A binder for this site on a Flavobacteriaceae dinitrogenase iron-molybdenum cofactor biosynthesis domain-containing protein has to satisfy two kinds of chemistry at once. Greasy side chains from the target's helices lie beside loops bearing histidine, asparagine and threonine, and covering the former risks stripping water from the latter without offering new partners. All structures and binding effects described here are computed, and would need experiments to confirm them.

The target sequence is: MNVIIPVEDLEKDKSTLAKGFHNTNYACIYNTLNGNYEWLSTSKISTSEDNLSLALKRKGIYTIITSHMPYLALRLFKESGLSVYKSKGKNLEENIDLFLKNELDTFSPQIQFKASSCSSSCSSCDTSCN

The starting design, an 85-residue minibinder and the initial lead, is: SPEYRPGMTPSEYLLEIFRSIRDTLKARKVGAEELERMLDFAEENARGLPLFKMAFDSISDTVVVEGDAELAKAMAVQFADELLQ

Predicted complex (target, then binder):
């Protein structure tokens, strides 16, 4: 069971979360079964031909912890069977501890429809999600 | 196209590309061919940034595969707005 977390650095400050995957090229993979940490460049997770969801699942990663995630990405991850948790503070080890204690919240889906062709209704235009 | 400046990270430059795309799409009509060129430019600059690549692949497929350029524009604007907050 692997969890992935975006981090600011691979070397000197390996315990600081990045705001999100859009703010960094680096991540940490935590294995919940053996407690091992692996720091890597996000380019080693996904090739130019694969999307991130598929690449994560190939590595047995179904959980993401991050401070920020755009709605399109949240939707794409949810559709792929991944869970995204909202971090608390910027410390890596503290967020892993909170996750293991089931004390992190998932992102609330917020759906804002601005599709020009769906001015009257979309699949969830009338049922805003928060 | 936004100007690359010394000292920008790849992520910072890509965010400026997103800003440019959003502002263009809000300011005028953009045809499907121009939208595809804008997305191609953004994708070339998204290498090594897999969240951006995943998002652009989805937006590009909406234009190229589904043929819905108006939805793709709305997706691009919302994605950019959320990242630039």
């Amino acid at each position: 069971m692997n969890v992935i977390i975006p981090v600011e650095d691979l070397e000197k400050d390996k315990s600081t979360l990045a705001k999100g995957f859009h703010n960094t090229n680096y991540a940490c993979i935590y294995n919940t079964l053996n407690g091992n940490y692996e720091w890597l460049s996000t380019s080693k997770i996904s090739t130019s031909e694969d999307n991130l969801s598929l690449a994560l699942k190939r590595k047995g990663i179904y959980t993401i912890i991050t401070s920020h995630m755009p709605y399109l990405a949240l939707r794409l991850f949810k559709e792929s069977g991944l869970s995204v948790y909202k971090s608390k503070g910027k410390n890596l080890e503290e967020n892993i501890d909170l996750f293991l204690k089931n004390e992190l919240d998932t992102f609330s889906p917020q759906i804002q429809f601005k599709a020009s062709s769906c001015s009257s209704s979309c699949s969830s235009c009338d049922t805003s999600c928060n | 196209s936004p100007e690359y400046r010394p000292g920008m990270t790849p992520s910072e430059y890509l965010l400026e590309i997103f800003r440019s795309i959003r502002d263009t799409l809000k300011a005028r009509k953009v045809g499907a061919e121009e939208l595809e060129r804008m997305l191609d430019f953004a994708e070339e600059n998204a290498r090594g940034l897999p969240l951006f690549k995943m998002a652009f692949d989805s937006i590009s497929d909406t234009v190229v595969v589904e043929g819905d350029a108006e939805l793709a524009k709305a997706m691009a604007v919302q994605f950019a707005d959320e990242l630039l907050q």

Round 1 makes the replacement E82Y in the binder's fourth helix, where the glutamate rests against target P70 and Y71 and hydrogen bonds to the Y71 backbone. Predicted binding is much weaker. The variant has no reliable placement on the target, plausibly because a bulky phenol cannot reproduce the carboxylate's hold on the main chain.

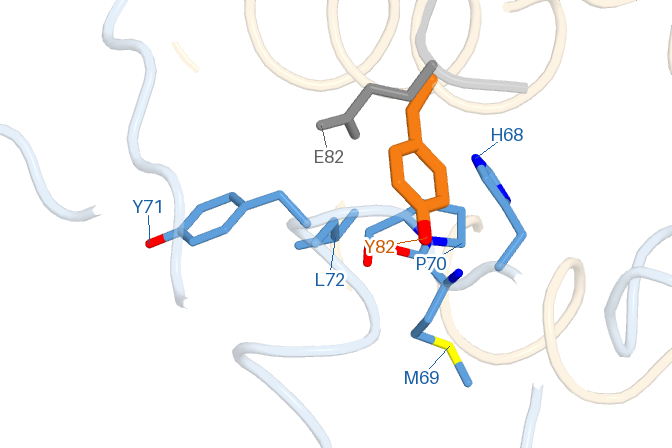
E82Y overlaid on the earlier pose near target P70 and Y71, with the old side chain gray, the new one orange and target residues blue. Each close-up shows one of several predicted models, with close polar atoms joined by dashes; the description keeps to bonds found in a majority of the models.

Round 2 tries G48L in a binder loop, at a glycine whose backbone hydrogen bonds to target T42. The replacement is predicted to be strongly deleterious. No convincing complex forms, which suggests that the loop has trouble accommodating a large, greasy side chain here.

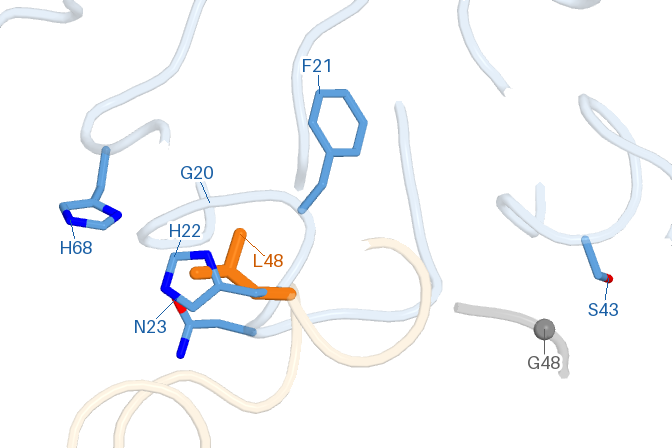
G48L overlaid on the earlier pose, with target F21, H22, N23 and S43.

Round 3 combines L51F and L83V. Binder L51, in the third helix, touches target F21 and F77, while L83, in the fourth, meets target H22 and P70. The modelled interaction gets much stronger, and both replacements enter the current lead. F51 reaches target F21, H22, L52, M69, P70 and A73, V83 keeps H22, and binder K53 picks up target D50. The ring probably fills a hydrophobic hollow more completely than leucine, although the pair must share the credit.

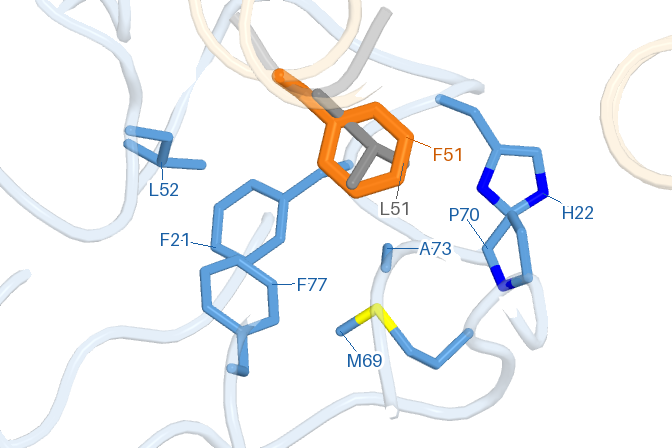
L51F among target F21, H22, L52, M69, P70, A73 and F77.

In round 4, S58I replaces a third-helix serine lying against target L76. Predicted binding is far weaker. The isoleucine touches target L72 as well as L76, while binder K53 loses target D50. These contacts do not readily explain so large a drop, though a branched side chain might shift how the helix sits.

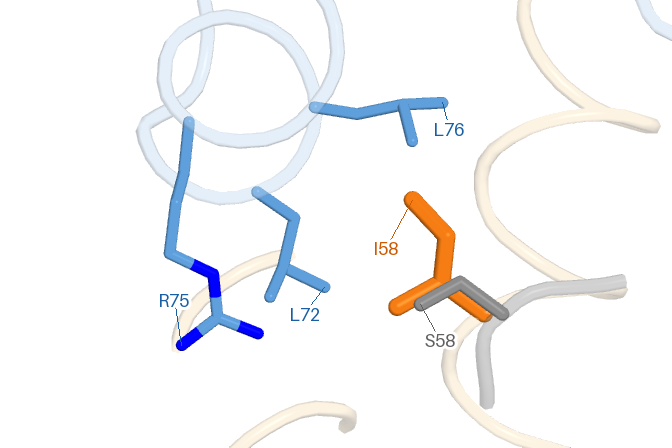
S58I beside target L72, R75 and L76.

Round 5 pairs F51Q with D57N. Binder F51 is nestled among target F21, L52 and their neighbours, whereas D57 only grazes target N51. Together they are predicted to be highly deleterious, with no dependable bound arrangement. Putting a polar amide in place of the enclosed ring is the likelier cause, but D57N is not tested separately.

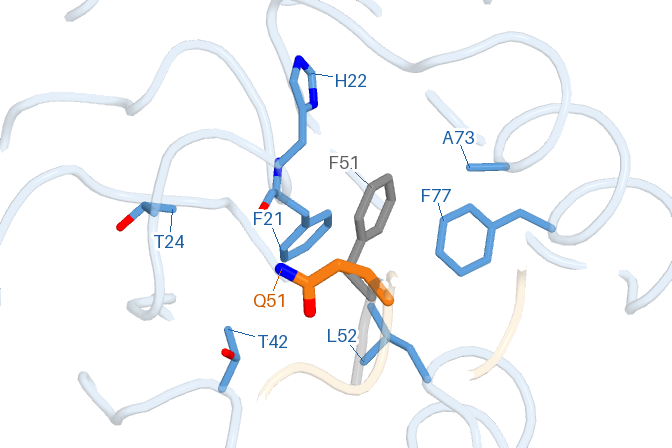
F51Q overlaid on the earlier pose, with target F21, H22, L52 and F77.

Round 6 brings S11D and P50G. Binder S11, in the first helix, brushes target N25, and P50, in the third, sits against target T42 and L52. The modelled interaction gets much weaker, and the binder's position becomes uncertain. Glycine gives up both the packing surface and the rigidity of proline, and the new negative charge may also be unwelcome.

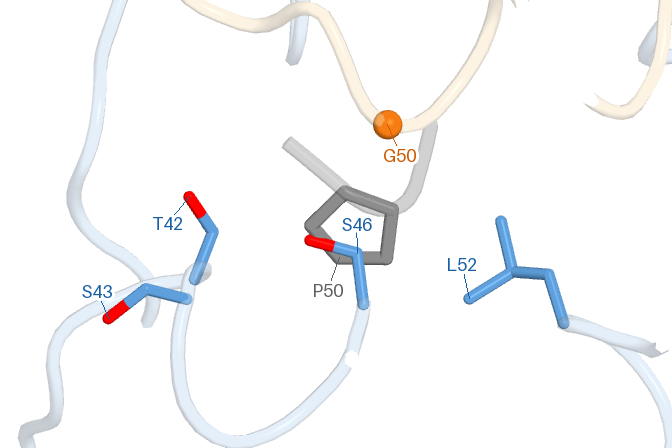
P50G near target T42, S43, S46 and L52.

Round 7 tests A55D with F79E. Binder A55 lies at the edge of contact with target L72, and F79 covers target P70 and L72. Predicted binding is far weaker, with no well-defined complex. Either carboxylate could be responsible, since shedding water is costly for a charge and neither proline nor leucine offers a polar side chain in return.

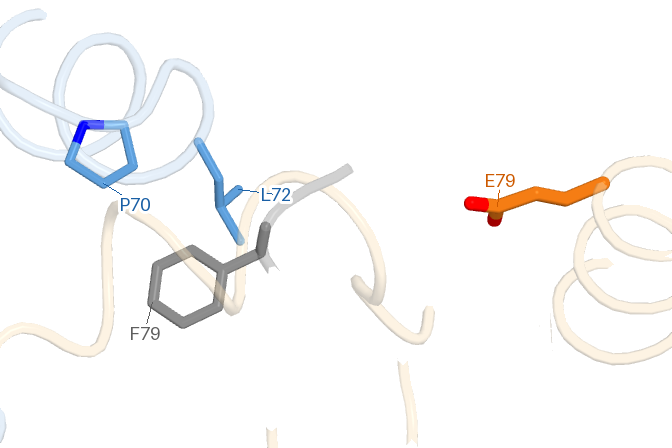
F79E overlaid on the earlier pose, facing target P70 and L72.

Round 8 makes S11R, at the binder serine that just reaches target N25. The replacement is predicted to be beneficial and joins the current lead. Arginine lies along target N23 and T24 and hydrogen bonds to N25, so its length and donor groups seem to suit this polar loop. Elsewhere, binder F51 gains target F77 and binder K53 bonds to the backbone of target S48 while leaving E49 and D50. Binder P50 loses touch with target L52.

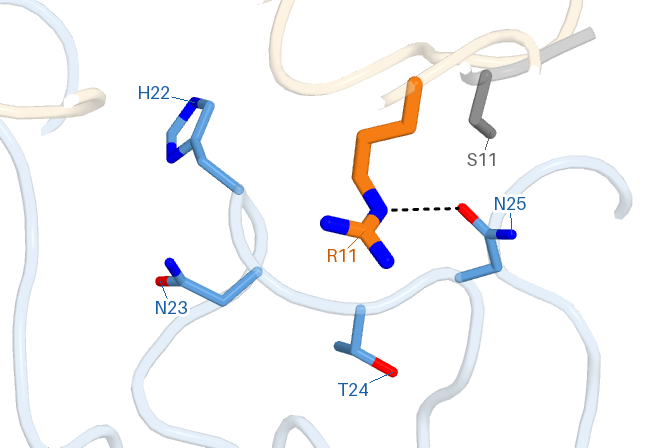
S11R alongside target H22, N23, T24 and N25.

In round 9, E82V replaces the binder glutamate that touches target P70 and bonds to the Y71 backbone. The modelled interaction gets much weaker. Valine still meets P70, but the hydrogen bond is gone. Taken with the tyrosine result, this suggests that packing alone cannot stand in for that polar link.

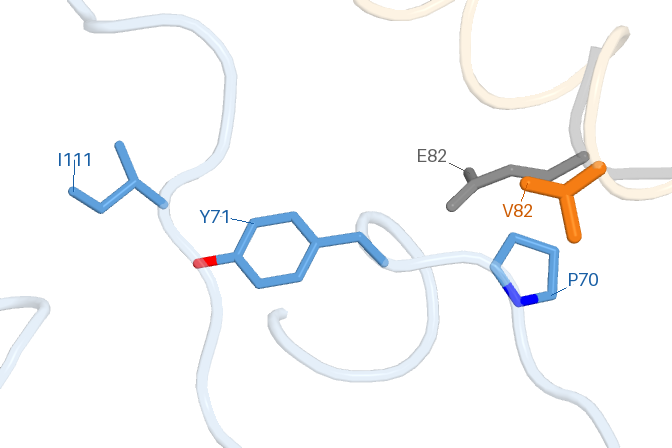
E82V with target P70, Y71 and I111.

Round 10 joins G48N to F52Y. In the current lead, binder G48 only skims target S43, and F52 leans on target H22. The pair is predicted to be neutral and is not kept. N48 remains marginal, while Y52 preserves the H22 contact and adds a hydrogen bond to its backbone. That bond may merely repay the cost of displacing water.

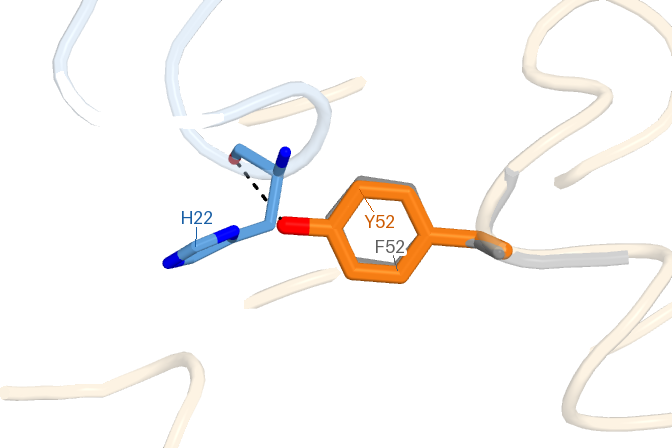
F52Y next to target H22.

Round 11 introduces M54Q in the third helix, where methionine spans target L52, A73, L76 and F77. Predicted binding is about the same, and the current lead stands. Glutamine retains these partners except A73, and binder K53 lets go of target S48. A flexible side chain of similar length apparently serves here even with a polar tip.

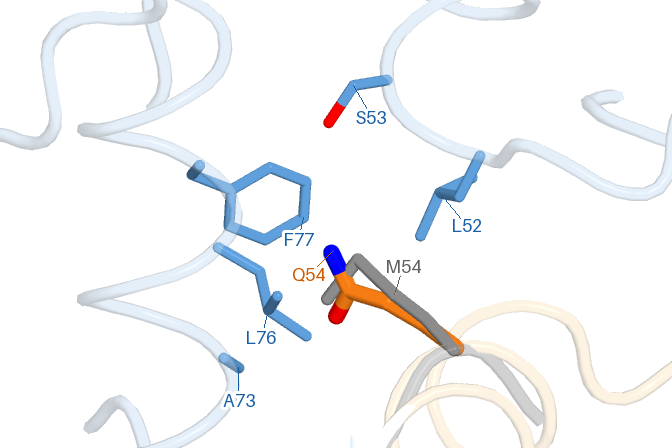
M54Q among target L52, S53, A73, L76 and F77.

Round 12 makes I59V and L71S. Binder I59 contacts target L72, and binder L71 contacts target F113. The modelled interaction is essentially unchanged, and neither replacement is carried forward. V59 hardly reaches L72 and S71 has no lasting partner, while binder Q78 gains target Y71. The lost packing may be peripheral, or the new contact may offset it.

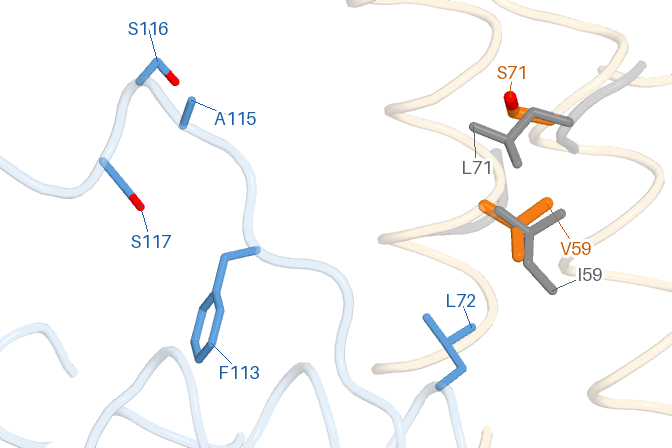
L71S and I59V with target L72, F113, A115, S116 and S117.

Round 13 combines M54F and Q78Y. Binder M54 occupies the patch around target L52 and F77, and Q78, in the fourth helix, touches target F113. The combination is predicted to be severely deleterious, leaving no trustworthy binding geometry. A rigid ring may not fit where methionine and glutamine can bend, though the tyrosine could also be at fault.

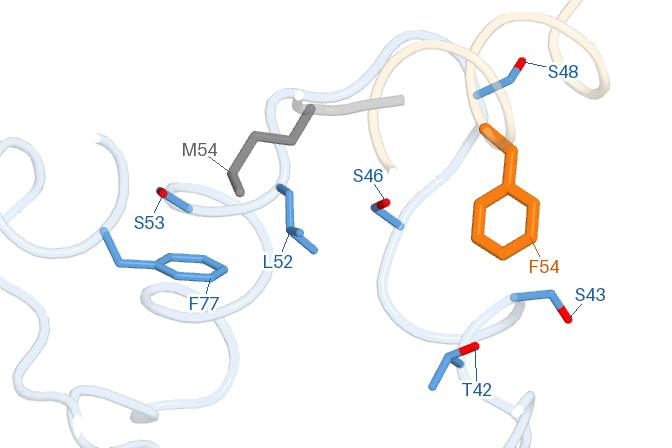
M54F overlaid on the earlier pose, with target T42, S48, L52 and F77.

Round 14 tries F18L with G48S. Binder F18, in the first helix, has no persistent contact with the target, and G48 grazes target S43. Predicted binding is stronger, so both pass into the current lead. L18 still has no steady partner and the new serine only brushes S43, so the contacts leave the gain unexplained. An effect on the binder's own packing or loop shape is possible.

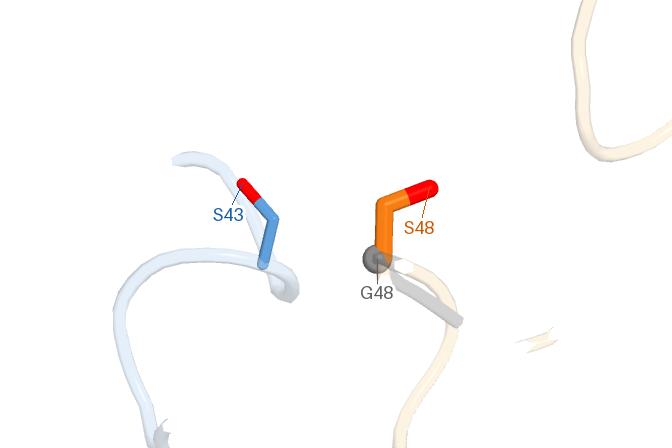
G48S near target S43.

In round 15, V83Q replaces the binder valine that rests on target H22. The modelled interaction gets far weaker. Glutamine also touches H22, while binder R11 loses target N23 and binder P50 gains target S43. These modest shifts say little about the cause, but the position may prefer a nonpolar side chain such as valine or leucine.

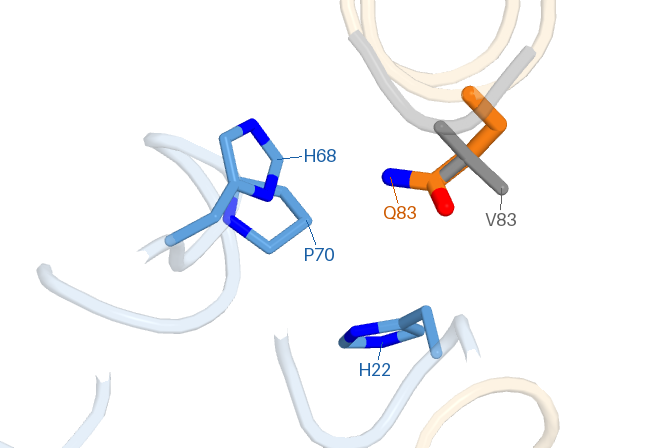
V83Q with target H22, H68 and P70.

Round 16 reverses two charges with R11E and E82R. Binder R11 engages target N23, T24 and N25, while E82 touches target P70 and forms hydrogen bonds with H68 and the Y71 backbone. Predicted binding is much weaker, and no credible docking emerges. The likely trouble is that side-chain donors become acceptors and vice versa, although the share of each replacement is unknown.

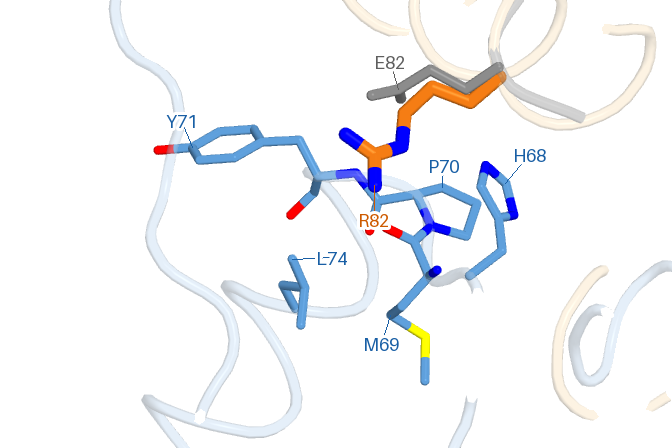
E82R overlaid on the earlier pose, near target H68, M69, P70 and Y71.

Round 17 makes S48N at the binder loop serine, which lightly touches target S43. The replacement is predicted to be neutral, and serine stays. Asparagine makes the same glancing contact, consistent with a position that accepts small polar residues without relying on a particular one.

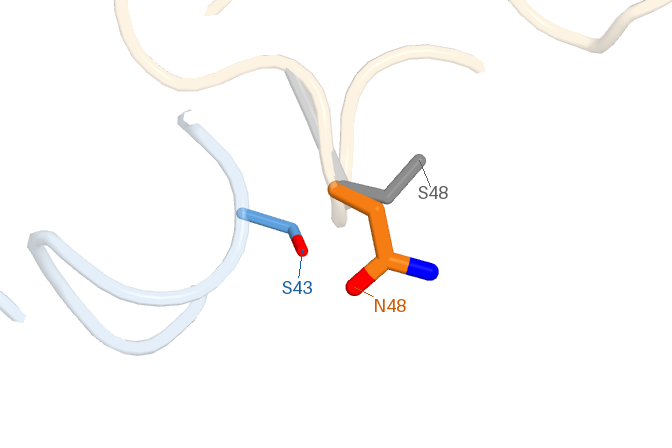
Binder S48N beside target S43.

Round 18 tests F51A. In the current lead, this phenylalanine contacts target F21, H22, T42, I45, L52 and F77, and its backbone hydrogen bonds to H22. The replacement is predicted to be strongly deleterious, and the binder can no longer be placed with confidence. A methyl group presumably leaves the hollow unfilled, and here the loss can be assigned to position 51 alone.

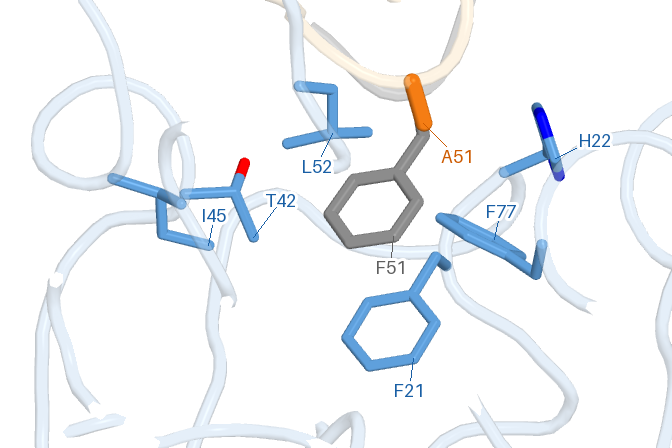
F51A overlaid on the earlier pose, among target F21, H22, T42, I45, L52 and F77.

The best-ranked design carries S11R, F18L, G48S, L51F and L83V. Its interface is modelled with confidence, and its predicted binding is much stronger than that of the start.

Its sequence is: SPEYRPGMTPREYLLEILRSIRDTLKARKVGAEELERMLDFAEENARSLPFFKMAFDSISDTVVVEGDAELAKAMAVQFADEVLQ

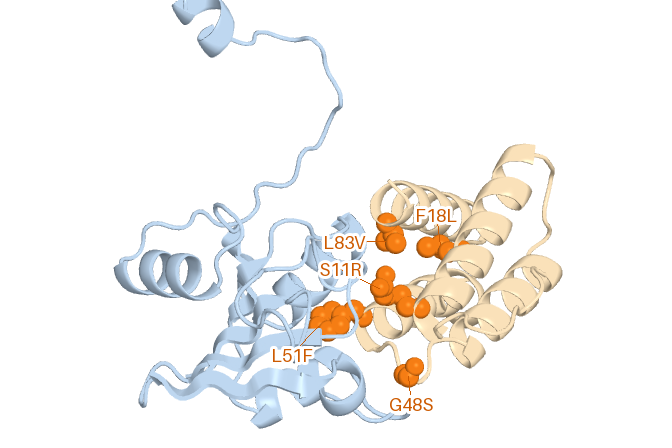
The whole final complex, with the target pale blue, the binder pale orange and side chains that differ from the start as orange spheres.

The predictions favor a hydrophobic centre with polar anchors at its edges. At the centre they favor phenylalanine at binder position 51, against target F21, L52 and F77. Around it lie binder P50, F79 and an aromatic residue at 52, though these are only varied in pairs, along with a flexible side chain at 54, a small one at 58 and a nonpolar one at 83. The favored anchors are glutamate at 82, for the backbone of target Y71, and arginine at 11, for the target loop from N23 to N25. Binder position 48 accepts glycine, serine or asparagine, and 59 and 71 tolerate trimming. The predictions argue against removing the ring at 51, replacing the glutamate at 82, adding greasy bulk at 48 or 58, or putting glutamine at 83. On paired evidence, they also disfavor a ring at 54 and acidic residues facing target L72.